Minibinder design against a Pedobacter MORN repeat protein

The target was a MORN repeat protein from Pedobacter, possibly just one domain of it.

Target sequence: MKGYRLNILAALLIGSVAAHAQNNKSADGIYHNADDFKNQKVAEELGSGDKLQTNRFFGGSQVKVVRDGQRNTLAKDDLFGYRQNGKDYRFYKNGEYQIADTAGFYLYKRNEFTAGRKGQVPQTVYYFSKSATSPLLKLTIGNLNKEYQEETNFRYALMDYFKTDAQLANYDAQLKTYQLKYIYAQHSKPAVAK

Starting binder sequence: MLDFSGMTEEELTKEFLRILANEMYKIIHDAENNGDGEEEAFKKLRKKGKKLLKKMTPEERKMFLKFFRKFAEFFGWEDEFDEFKKSLKN

The two are predicted to dock like this:
């Protein structure tokens, strides 16, 4: 196989999906509700040898917790989400969305099959919600404009800074935050801040 | 570039990932259409993977397993991949 090093390139290409450092001082486990997530309070804490098994591909309504050799099945609709390997996830309509940033509004990502020119491709897709319990929407300029109709300064800055939906996920390594989050923080305060 | 042949390894990696994505999508779609549970769908996946590996040289198998592991990590299937790889040793 003259002329390529698939192992190195595969690692580089797959590694292009940026992973953020998260606060992982607490163990893996379940968040029963949004308040538990906000307080970083996991239930069903998982130790060494325990597992949390989810069905990310098949869209199942349940997760399986293997703890002390016993398997328990929990309905996603009864839970907020979970922590696994230092990453937090929210359940929404049987989907599992990694929580990427909560400052100002919730930003999420999910690794999905998407339609491409030559068939299905794996891609990281971004989502947002205004709060921990509000609906998840695909991260698009259109959806942001609809959800933030009353925040005119933010909407104006949004359209000035971002030309495509893909740019909304741009991360600024110098600021250590998403460019969208920085823009929101700069322009989200009401003009009548009294 | 790590390679002087004029073919980018990035392009070749994208093709492998695209092929894997389409095969996995077909398996998931077929499982949904058949009413298969997660366990049956993974059984079919392992069976197809073993059949595919039989047609490969040792170098090709090693390369495929590295790509398949990265693919599995992307979707959160590390445990299922480890079980698949373990089953190949017998």
């Amino acid at each position: 196989m003259k002329g390529y090093r698939l192992n190195i390139l595969a690692a580089l290409l797959i590694g292009s999906v940026a992973a953020h450092a998260q606060n992982n001082k607490s163990a893996d486990g379940i968040y029963h509700n949004a308040d538990d997530f906000k307080n970083q309070k996991v239930a069903e804490e998982l130790g060494s040898g325990d597992k949390l098994q989810t069905n990310r591909f098949f869209g199942g309504s349940q997760v399986k917790v293997v703890r002390d050799g016993q398997r328990n099945t929990l309905a996603k609709d009864d839970l907020f989400g979970y922590r696994q390997n230092g990453k937090d996830y929210r359940f929404y309509k049987n989907g599992e969305y990694q929580i990427a940033d909560t400052a100002g509004f919730y930003l999420y990502k999910r690794n999905e099959f998407t339609a491409g020119r030559k068939g299905q491709v794996p891609q990281t897709v971004y989502y947002f919600s205004k709060s921990a319990t509000s609906p998840l929407l695909k991260l698009t300029i259109g959806n942001l404009n609809k959800e933030y109709q009353e925040e005119t300064n933010f909407r104006y800055a949004l359209m000035d800074y971002f030309k495509t939906d893909a740019q909304l996920a741009n991360y600024d390594a110098q600021l250590k935050t998403y460019q969208l989050k920085y823009i929101y923080a700069q322009h989200s305060k009401p003009a009548v801040a009294k | 570039m790590l390679d002087f042949s004029g073919m980018t390894e990035e392009e070749l990696t994208k093709e492998f990932l695209r092929i894997l994505a389409n095969e996995m999508y077909k398996i998931i779609h077929d499982a949904e259409n058949n009413g298969d549970g997660e366990e049956e769908a993974f059984k079919k996946l392992r069976k197809k993977g073993k059949k595919l590996l039989k047609k490969m040289t040792p170098e090709e198998r090693k390369m495929f397993l590295k790509f398949f592991r990265k693919f599995a990590e992307f979707f959160g299937w590390e445990d299922e991949f480890d079980e698949f790889k373990k089953s190949l040793k017998n």

All structures and binding effects described here are computational predictions, not measurements.

The first step put tyrosine in place of Phe74 in the binder's helix 3, and it scored below the starting design, which remained the baseline. The mutation added a hydroxyl to the ring, but neither design had a reliably modelled binding position, so no contact could explain the drop.

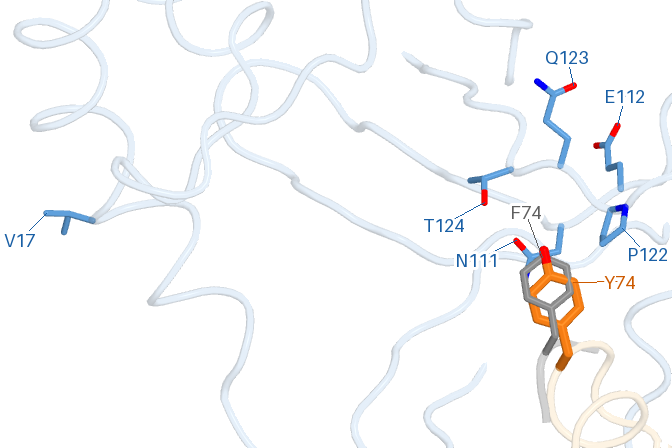
Tyrosine in place of Phe74 near target Asn111, Pro122 and Gln123, with the old side chain gray, the new one orange and target residues blue. Only one of the repeated predictions is pictured each time, with dashes for its possible hydrogen bonds; a bond that most other predictions lack is treated as absent in the text.

Step 2 placed threonine at loop residue Ser5, with serine in place of Glu9 and valine in place of Tyr25 in helix 1. The set was expected to reduce affinity and was dropped. It removed a charge and an aromatic ring, but the binder's placement remained too uncertain to interpret either loss.

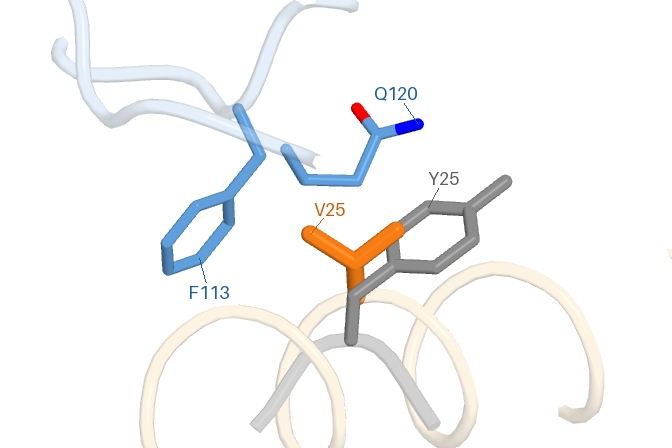
Valine in place of Tyr25, with target Phe113 and Gln120.

With histidine in place of Glu10 in helix 1 and tyrosine in place of Phe75 in helix 3, step 3 scored below the baseline. No dependable complex emerged to show why, and neither mutation was kept.

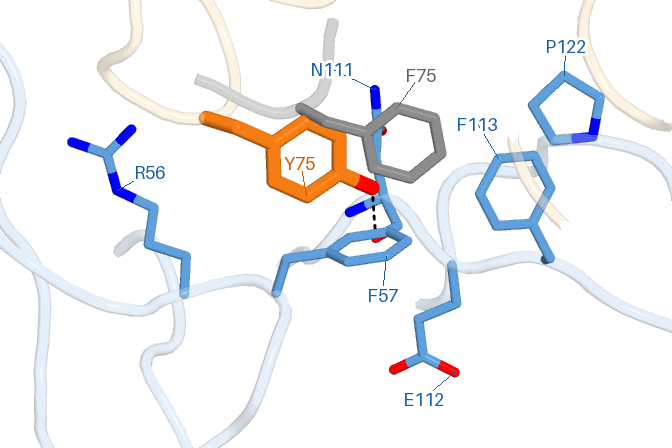
Tyrosine in place of Phe75, with target Phe57, Asn111 and Phe113.

Step 4 changed helix 3, with glutamine in place of Glu60, proline in place of Lys70 and tyrosine in place of Phe74. Predicted affinity fell, and the baseline stood. Proline tends to break helices, but the docking was unresolved and Tyr74 had already been unfavorable alone.

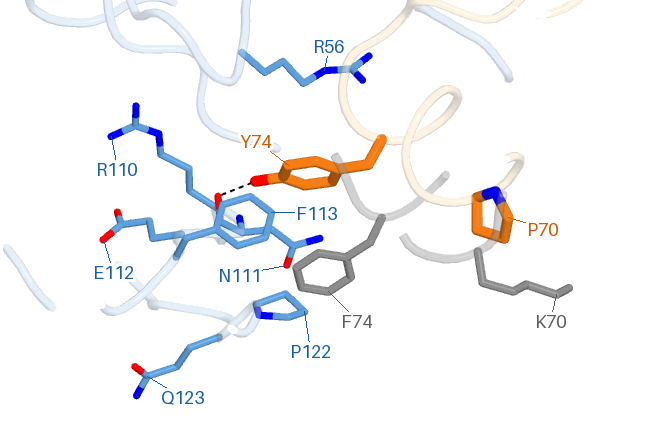
Tyrosine and proline in place of Phe74 and Lys70, near target Asn111, Phe113 and Pro122.

Serine in place of Glu9 and aspartate in place of Glu60 left step 5 about level with the baseline. Shortening these side chains did not settle the binder onto the target, and the pair was set aside.

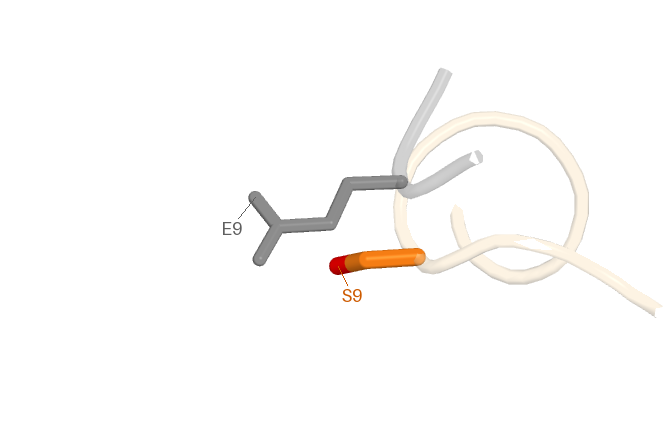
Serine in place of Glu9, with no target residue close enough to draw.

Step 6 tried glutamate in place of Arg18 and serine in place of Ala21, both in helix 1. Expected affinity was essentially unchanged. The charge reversal and added hydroxyl left the binding position uncertain, and the starting design stayed the baseline.

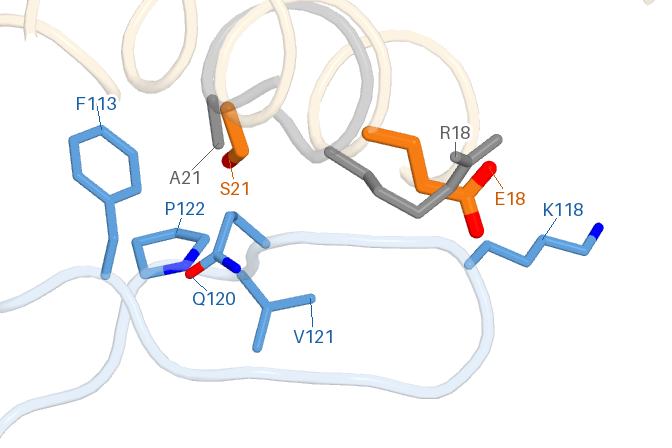
Serine and glutamate in place of Ala21 and Arg18, near target Phe113, Lys118 and Gln120.

Step 7 paired serine in place of Ala21 with arginine in place of Ala41 in helix 2. It scored far above the baseline and replaced it. The binder now had a well-defined position, with Ser21 against the target's strand residues Phe113, Gln120 and Pro122. Arg41 lay against Phe58 in a target loop and hydrogen-bonded to its backbone. Arginine's long chain and polar tip suit that double role, although neither mutation was tested alone.

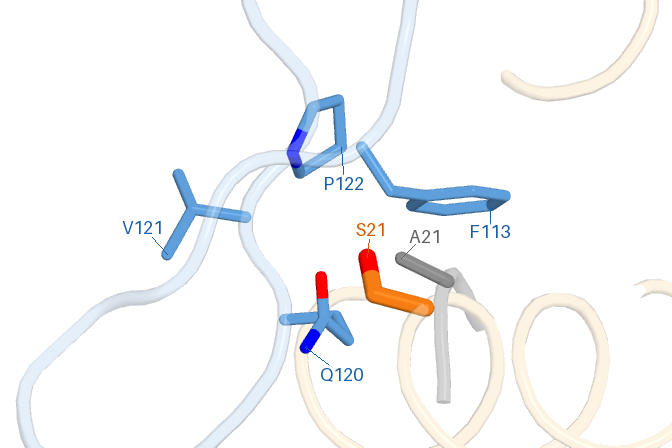
Serine in place of Ala21, with target Phe113, Gln120 and Pro122.

In step 8, leucine in place of Ile28 in helix 1 was expected to enhance affinity, and it joined the baseline. Isoleucine had touched target Phe57, while leucine also reached target Phe113. Leucine branches farther from the backbone, which may have helped it fit between the rings. Binder Arg41 also gained a hydrogen bond to the backbone of target Phe57, and binder Glu80 to the backbone of target Arg56 and Phe57.

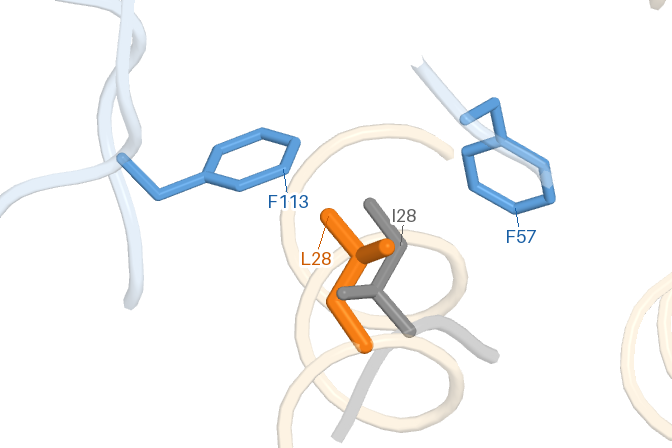
Leucine in place of Ile28, with target Phe57 and Phe113.

Step 9 combined tryptophan in place of Glu38, alanine in place of Phe74 and leucine in place of Asp79, in helices 2, 3 and 4 respectively. The modelled interface deteriorated sharply, and the set was discarded. Glu38 had hydrogen-bonded to target Asn55, touched target Phe58 and formed a salt bridge with target Lys64, while Asp79 had paired with target Lys51. Phe74 had rested on target Asn111, Pro122 and Gln123. Removing both charges and the ring left no reliable placement, and their separate costs were unknown.

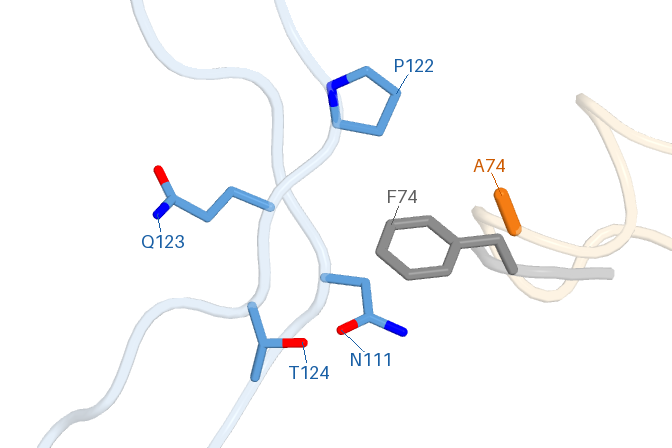
Alanine in place of Phe74, with target Asn111, Pro122 and Gln123.

Glutamate in place of Arg18, tried alone in step 10, scored far below the baseline and was not kept. Arg18 had only grazed target Lys118, yet the variant lost its defined position. The contacts did not explain this, since an acid near lysine might have seemed favorable. The result suggested that step 6 was not a clean test of Ser21.

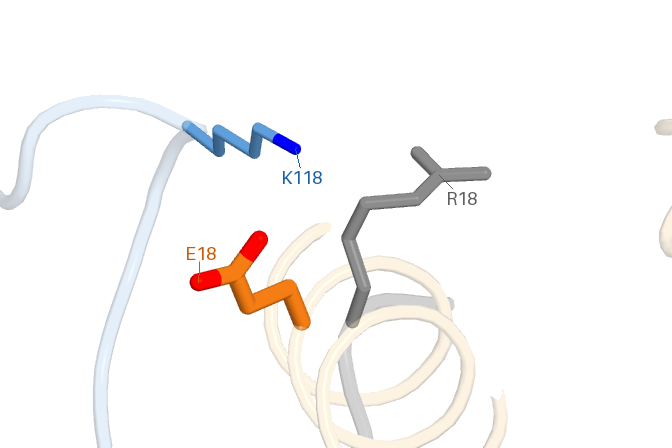
Glutamate in place of Arg18, with target Lys118.

Step 11 introduced phenylalanine in place of Leu28, leucine in place of Phe71 in helix 3 and histidine in place of Glu83 in helix 4. A large reduction in affinity was expected, so the baseline held. The binder shifted: Phe28 kept target Phe57 but lost target Phe113, and Leu71 met target Pro122 instead of Phe113. His83 lost the glutamate's faint contact with target Phe58. Poorer coverage of target Phe113 was a plausible cause, though no mutation was isolated.

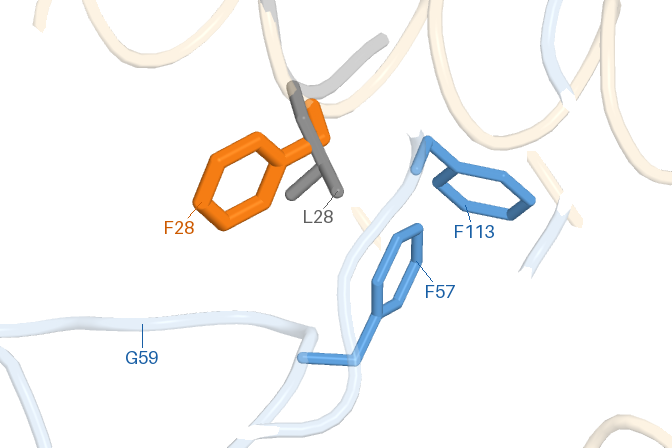
Phenylalanine in place of Leu28, with target Phe57 and Phe113.

In step 12, isoleucine went in place of loop residue Phe4, threonine in place of Asn22 in helix 1 and isoleucine in place of Trp77 in helix 4. The variant scored well below the baseline and was abandoned. Position 4 had no lasting target contact either way. Thr22 lost asparagine's hydrogen bond to the backbone of target Gln120. Trp77 had covered target Arg56, Phe57 and Phe113, whereas Ile77 only brushed Phe57 as the binder moved.

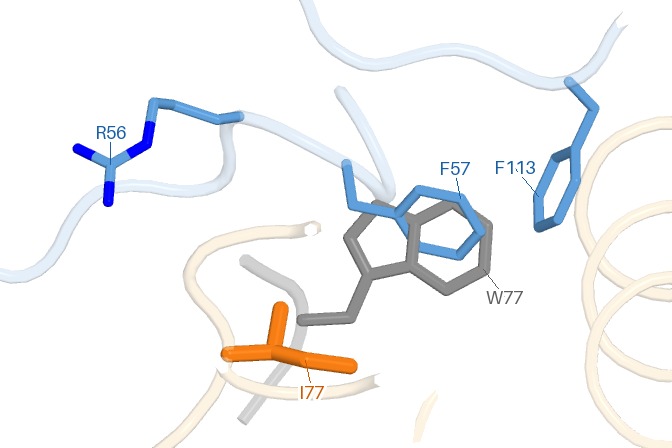
Isoleucine in place of Trp77, with target Arg56, Phe57 and Phe113.

Step 13 used leucine in place of Met24, Glu38 and Phe75. The modelled interface deteriorated greatly, leaving the baseline unchanged. Met24, in helix 1, had lain against target Phe57 and Phe113, and Phe75 had spanned target Asn111, Glu112, Phe113 and Pro122. The variant could not be placed reliably. Leucine may have matched neither methionine's flexibility nor the ring's flat face, and it also removed Glu38's polar bonds.

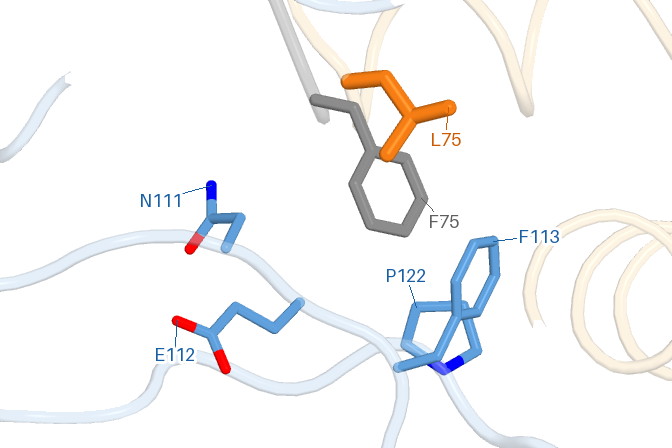
Leucine in place of Phe75, with target Asn111, Glu112, Phe113 and Pro122.

Step 14 tested isoleucine in place of Trp77 by itself. It was expected to reduce affinity greatly and was rejected. The binder shifted, and Ile77 touched target Phe58 instead of Arg56, Phe57 and Phe113. Binder Met24 and Leu28 also reached target Phe58, but binder Arg41 lost its bond to the backbone of target Phe57. Tryptophan's broad ring system probably filled space that isoleucine could not, which may account for much of step 12.

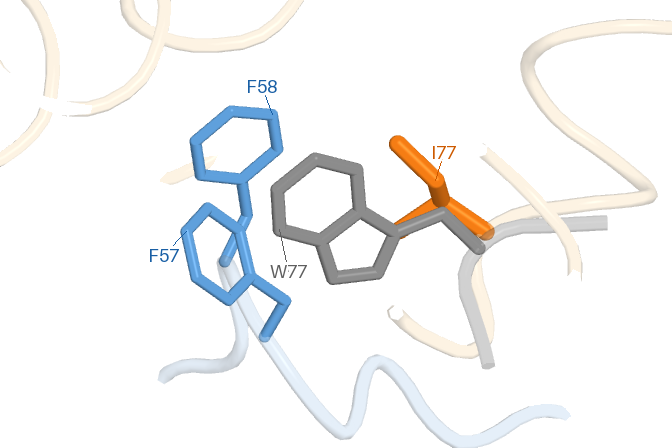
Isoleucine in place of Trp77, with target Phe57 and Phe58.

Tryptophan in place of Phe71 brought step 15 far below the baseline, and phenylalanine was retained. Phe71 had sat against target Phe113, while the tryptophan variant had no dependable binding position. The larger ring may have crowded this spot.

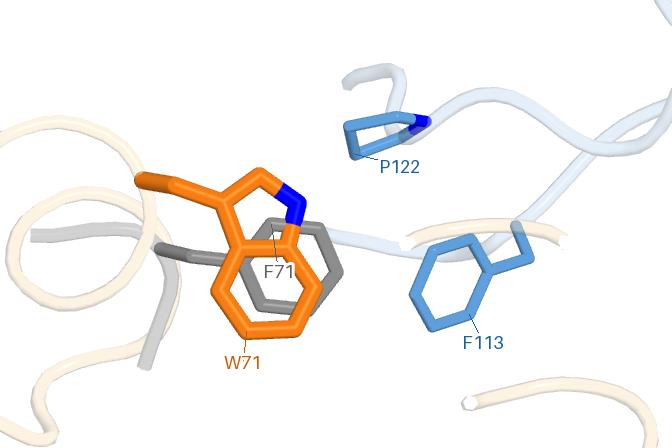
Tryptophan in place of Phe71, with target Phe113 and Pro122.

Step 16 altered helix 2, with arginine in place of Phe42, valine in place of Leu45 and alanine in place of Lys54. The modelled interface improved, and this became the baseline. Arg42 kept the phenylalanine's contact with target Phe58 and added a hydrogen bond to the backbone of target Thr54. Position 45 moved from target Phe57 to Phe58, while binder position 54 made no steady contact before or after. As the binder shifted, its Phe75 reached target Phe57 and its Trp77 reached target Phe58, although Arg41 lost its bond to target Phe57. The new hydrogen bond and closer aromatic packing may both have helped, but the mutations were not separated.

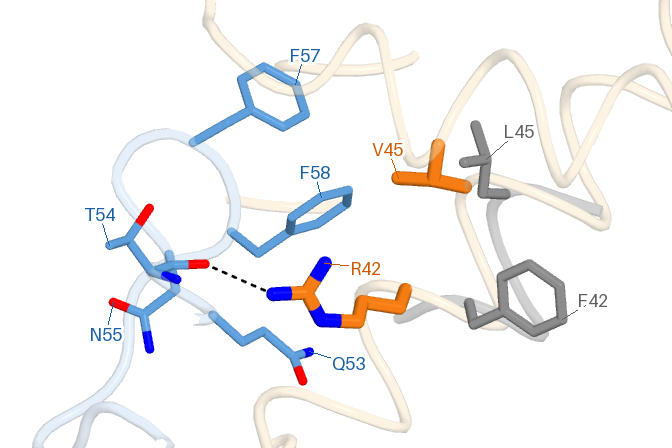
Arginine and valine in place of Phe42 and Leu45, near target Thr54, Phe57 and Phe58.

Step 17 brought tyrosine in place of Phe16 in helix 1, glutamate in place of Arg42 and isoleucine in place of Trp77. Expected affinity dropped steeply, and none was adopted. Position 16 stayed off the interface. Glu42 still touched target Phe58 but lost the backbone bond to target Thr54, and Ile77 held only target Phe57 where tryptophan had also covered Phe58. Since Ile77 had been costly alone, the effect of Glu42 remained uncertain.

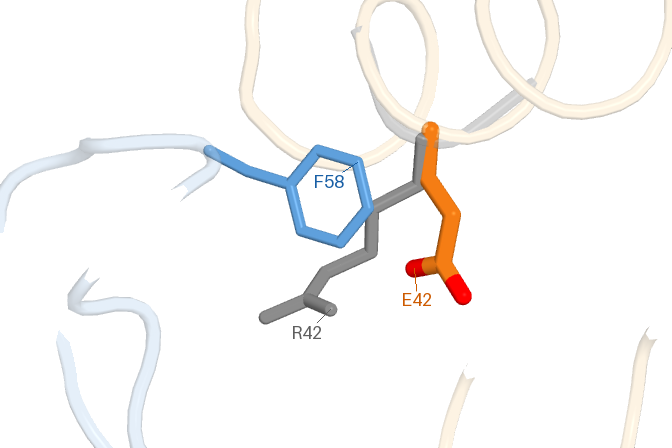
Glutamate in place of Arg42, with target Phe58.

Leucine in place of Glu38, in step 18, was expected to reduce affinity, and the baseline was kept. Glu38 had touched and hydrogen-bonded to target Asn55. Leucine lay against target Gln53, Asn55 and Phe58 but could not form that bond, so at this partly polar site wider contact apparently did not make up for it.

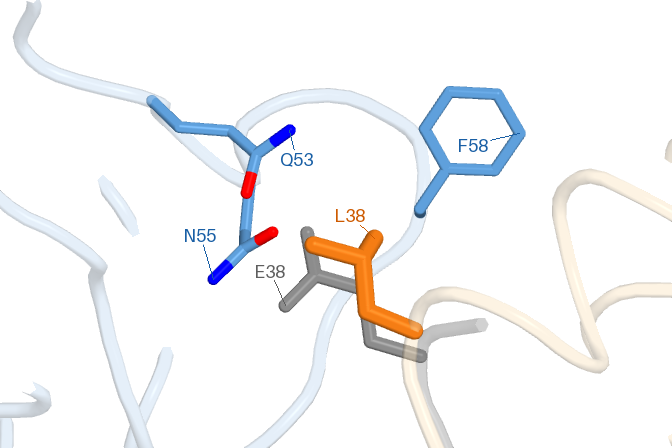
Leucine in place of Glu38, with target Gln53, Asn55 and Phe58.

The best design came from step 16 and carried Ser21, Leu28, Arg41, Arg42, Val45 and Ala54. It scored far above the start, with a confidently modelled interface.

Final binder sequence: MLDFSGMTEEELTKEFLRILSNEMYKILHDAENNGDGEEERRKKVRKKGKKLLAKMTPEERKMFLKFFRKFAEFFGWEDEFDEFKKSLKN

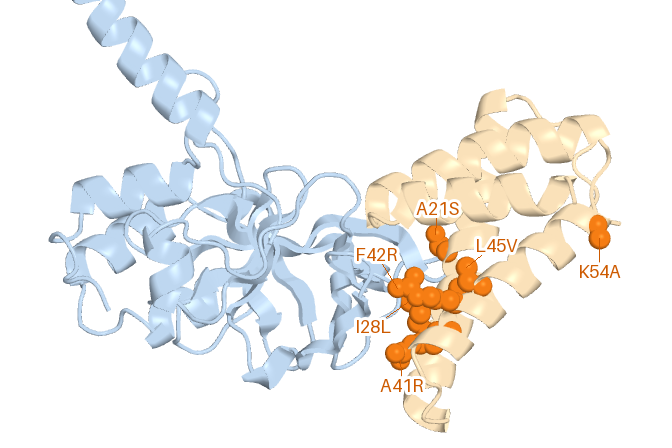
The final complex, with the target pale blue, the binder pale orange and side chains differing from the start as orange spheres.

The predictions favored a binder that covered the target's loop residues Phe57 and Phe58 and strand residues Phe113 and Pro122 with well-fitted nonpolar side chains. On the binder, that meant a broad tryptophan at 77, leucine over isoleucine at 28 and phenylalanine over tryptophan at 71. Leu17, Met24, Tyr25, Val45, Phe74, Phe75 and the small Ser21 completed the surface, with less direct evidence for each.

Around that patch, the predictions favored hydrogen-bonding side chains: binder Arg41 and Arg42 to the backbone of target Phe58 and Thr54, binder Asn22 to the backbone of target Lys118 and Gln120, and binder Glu38 to target Asn55. Of these, only position 38 was tested alone. The changes most clearly disfavored in the models were shrinking Trp77, enlarging Phe71, reversing the charge of Arg18 and making Glu38 nonpolar.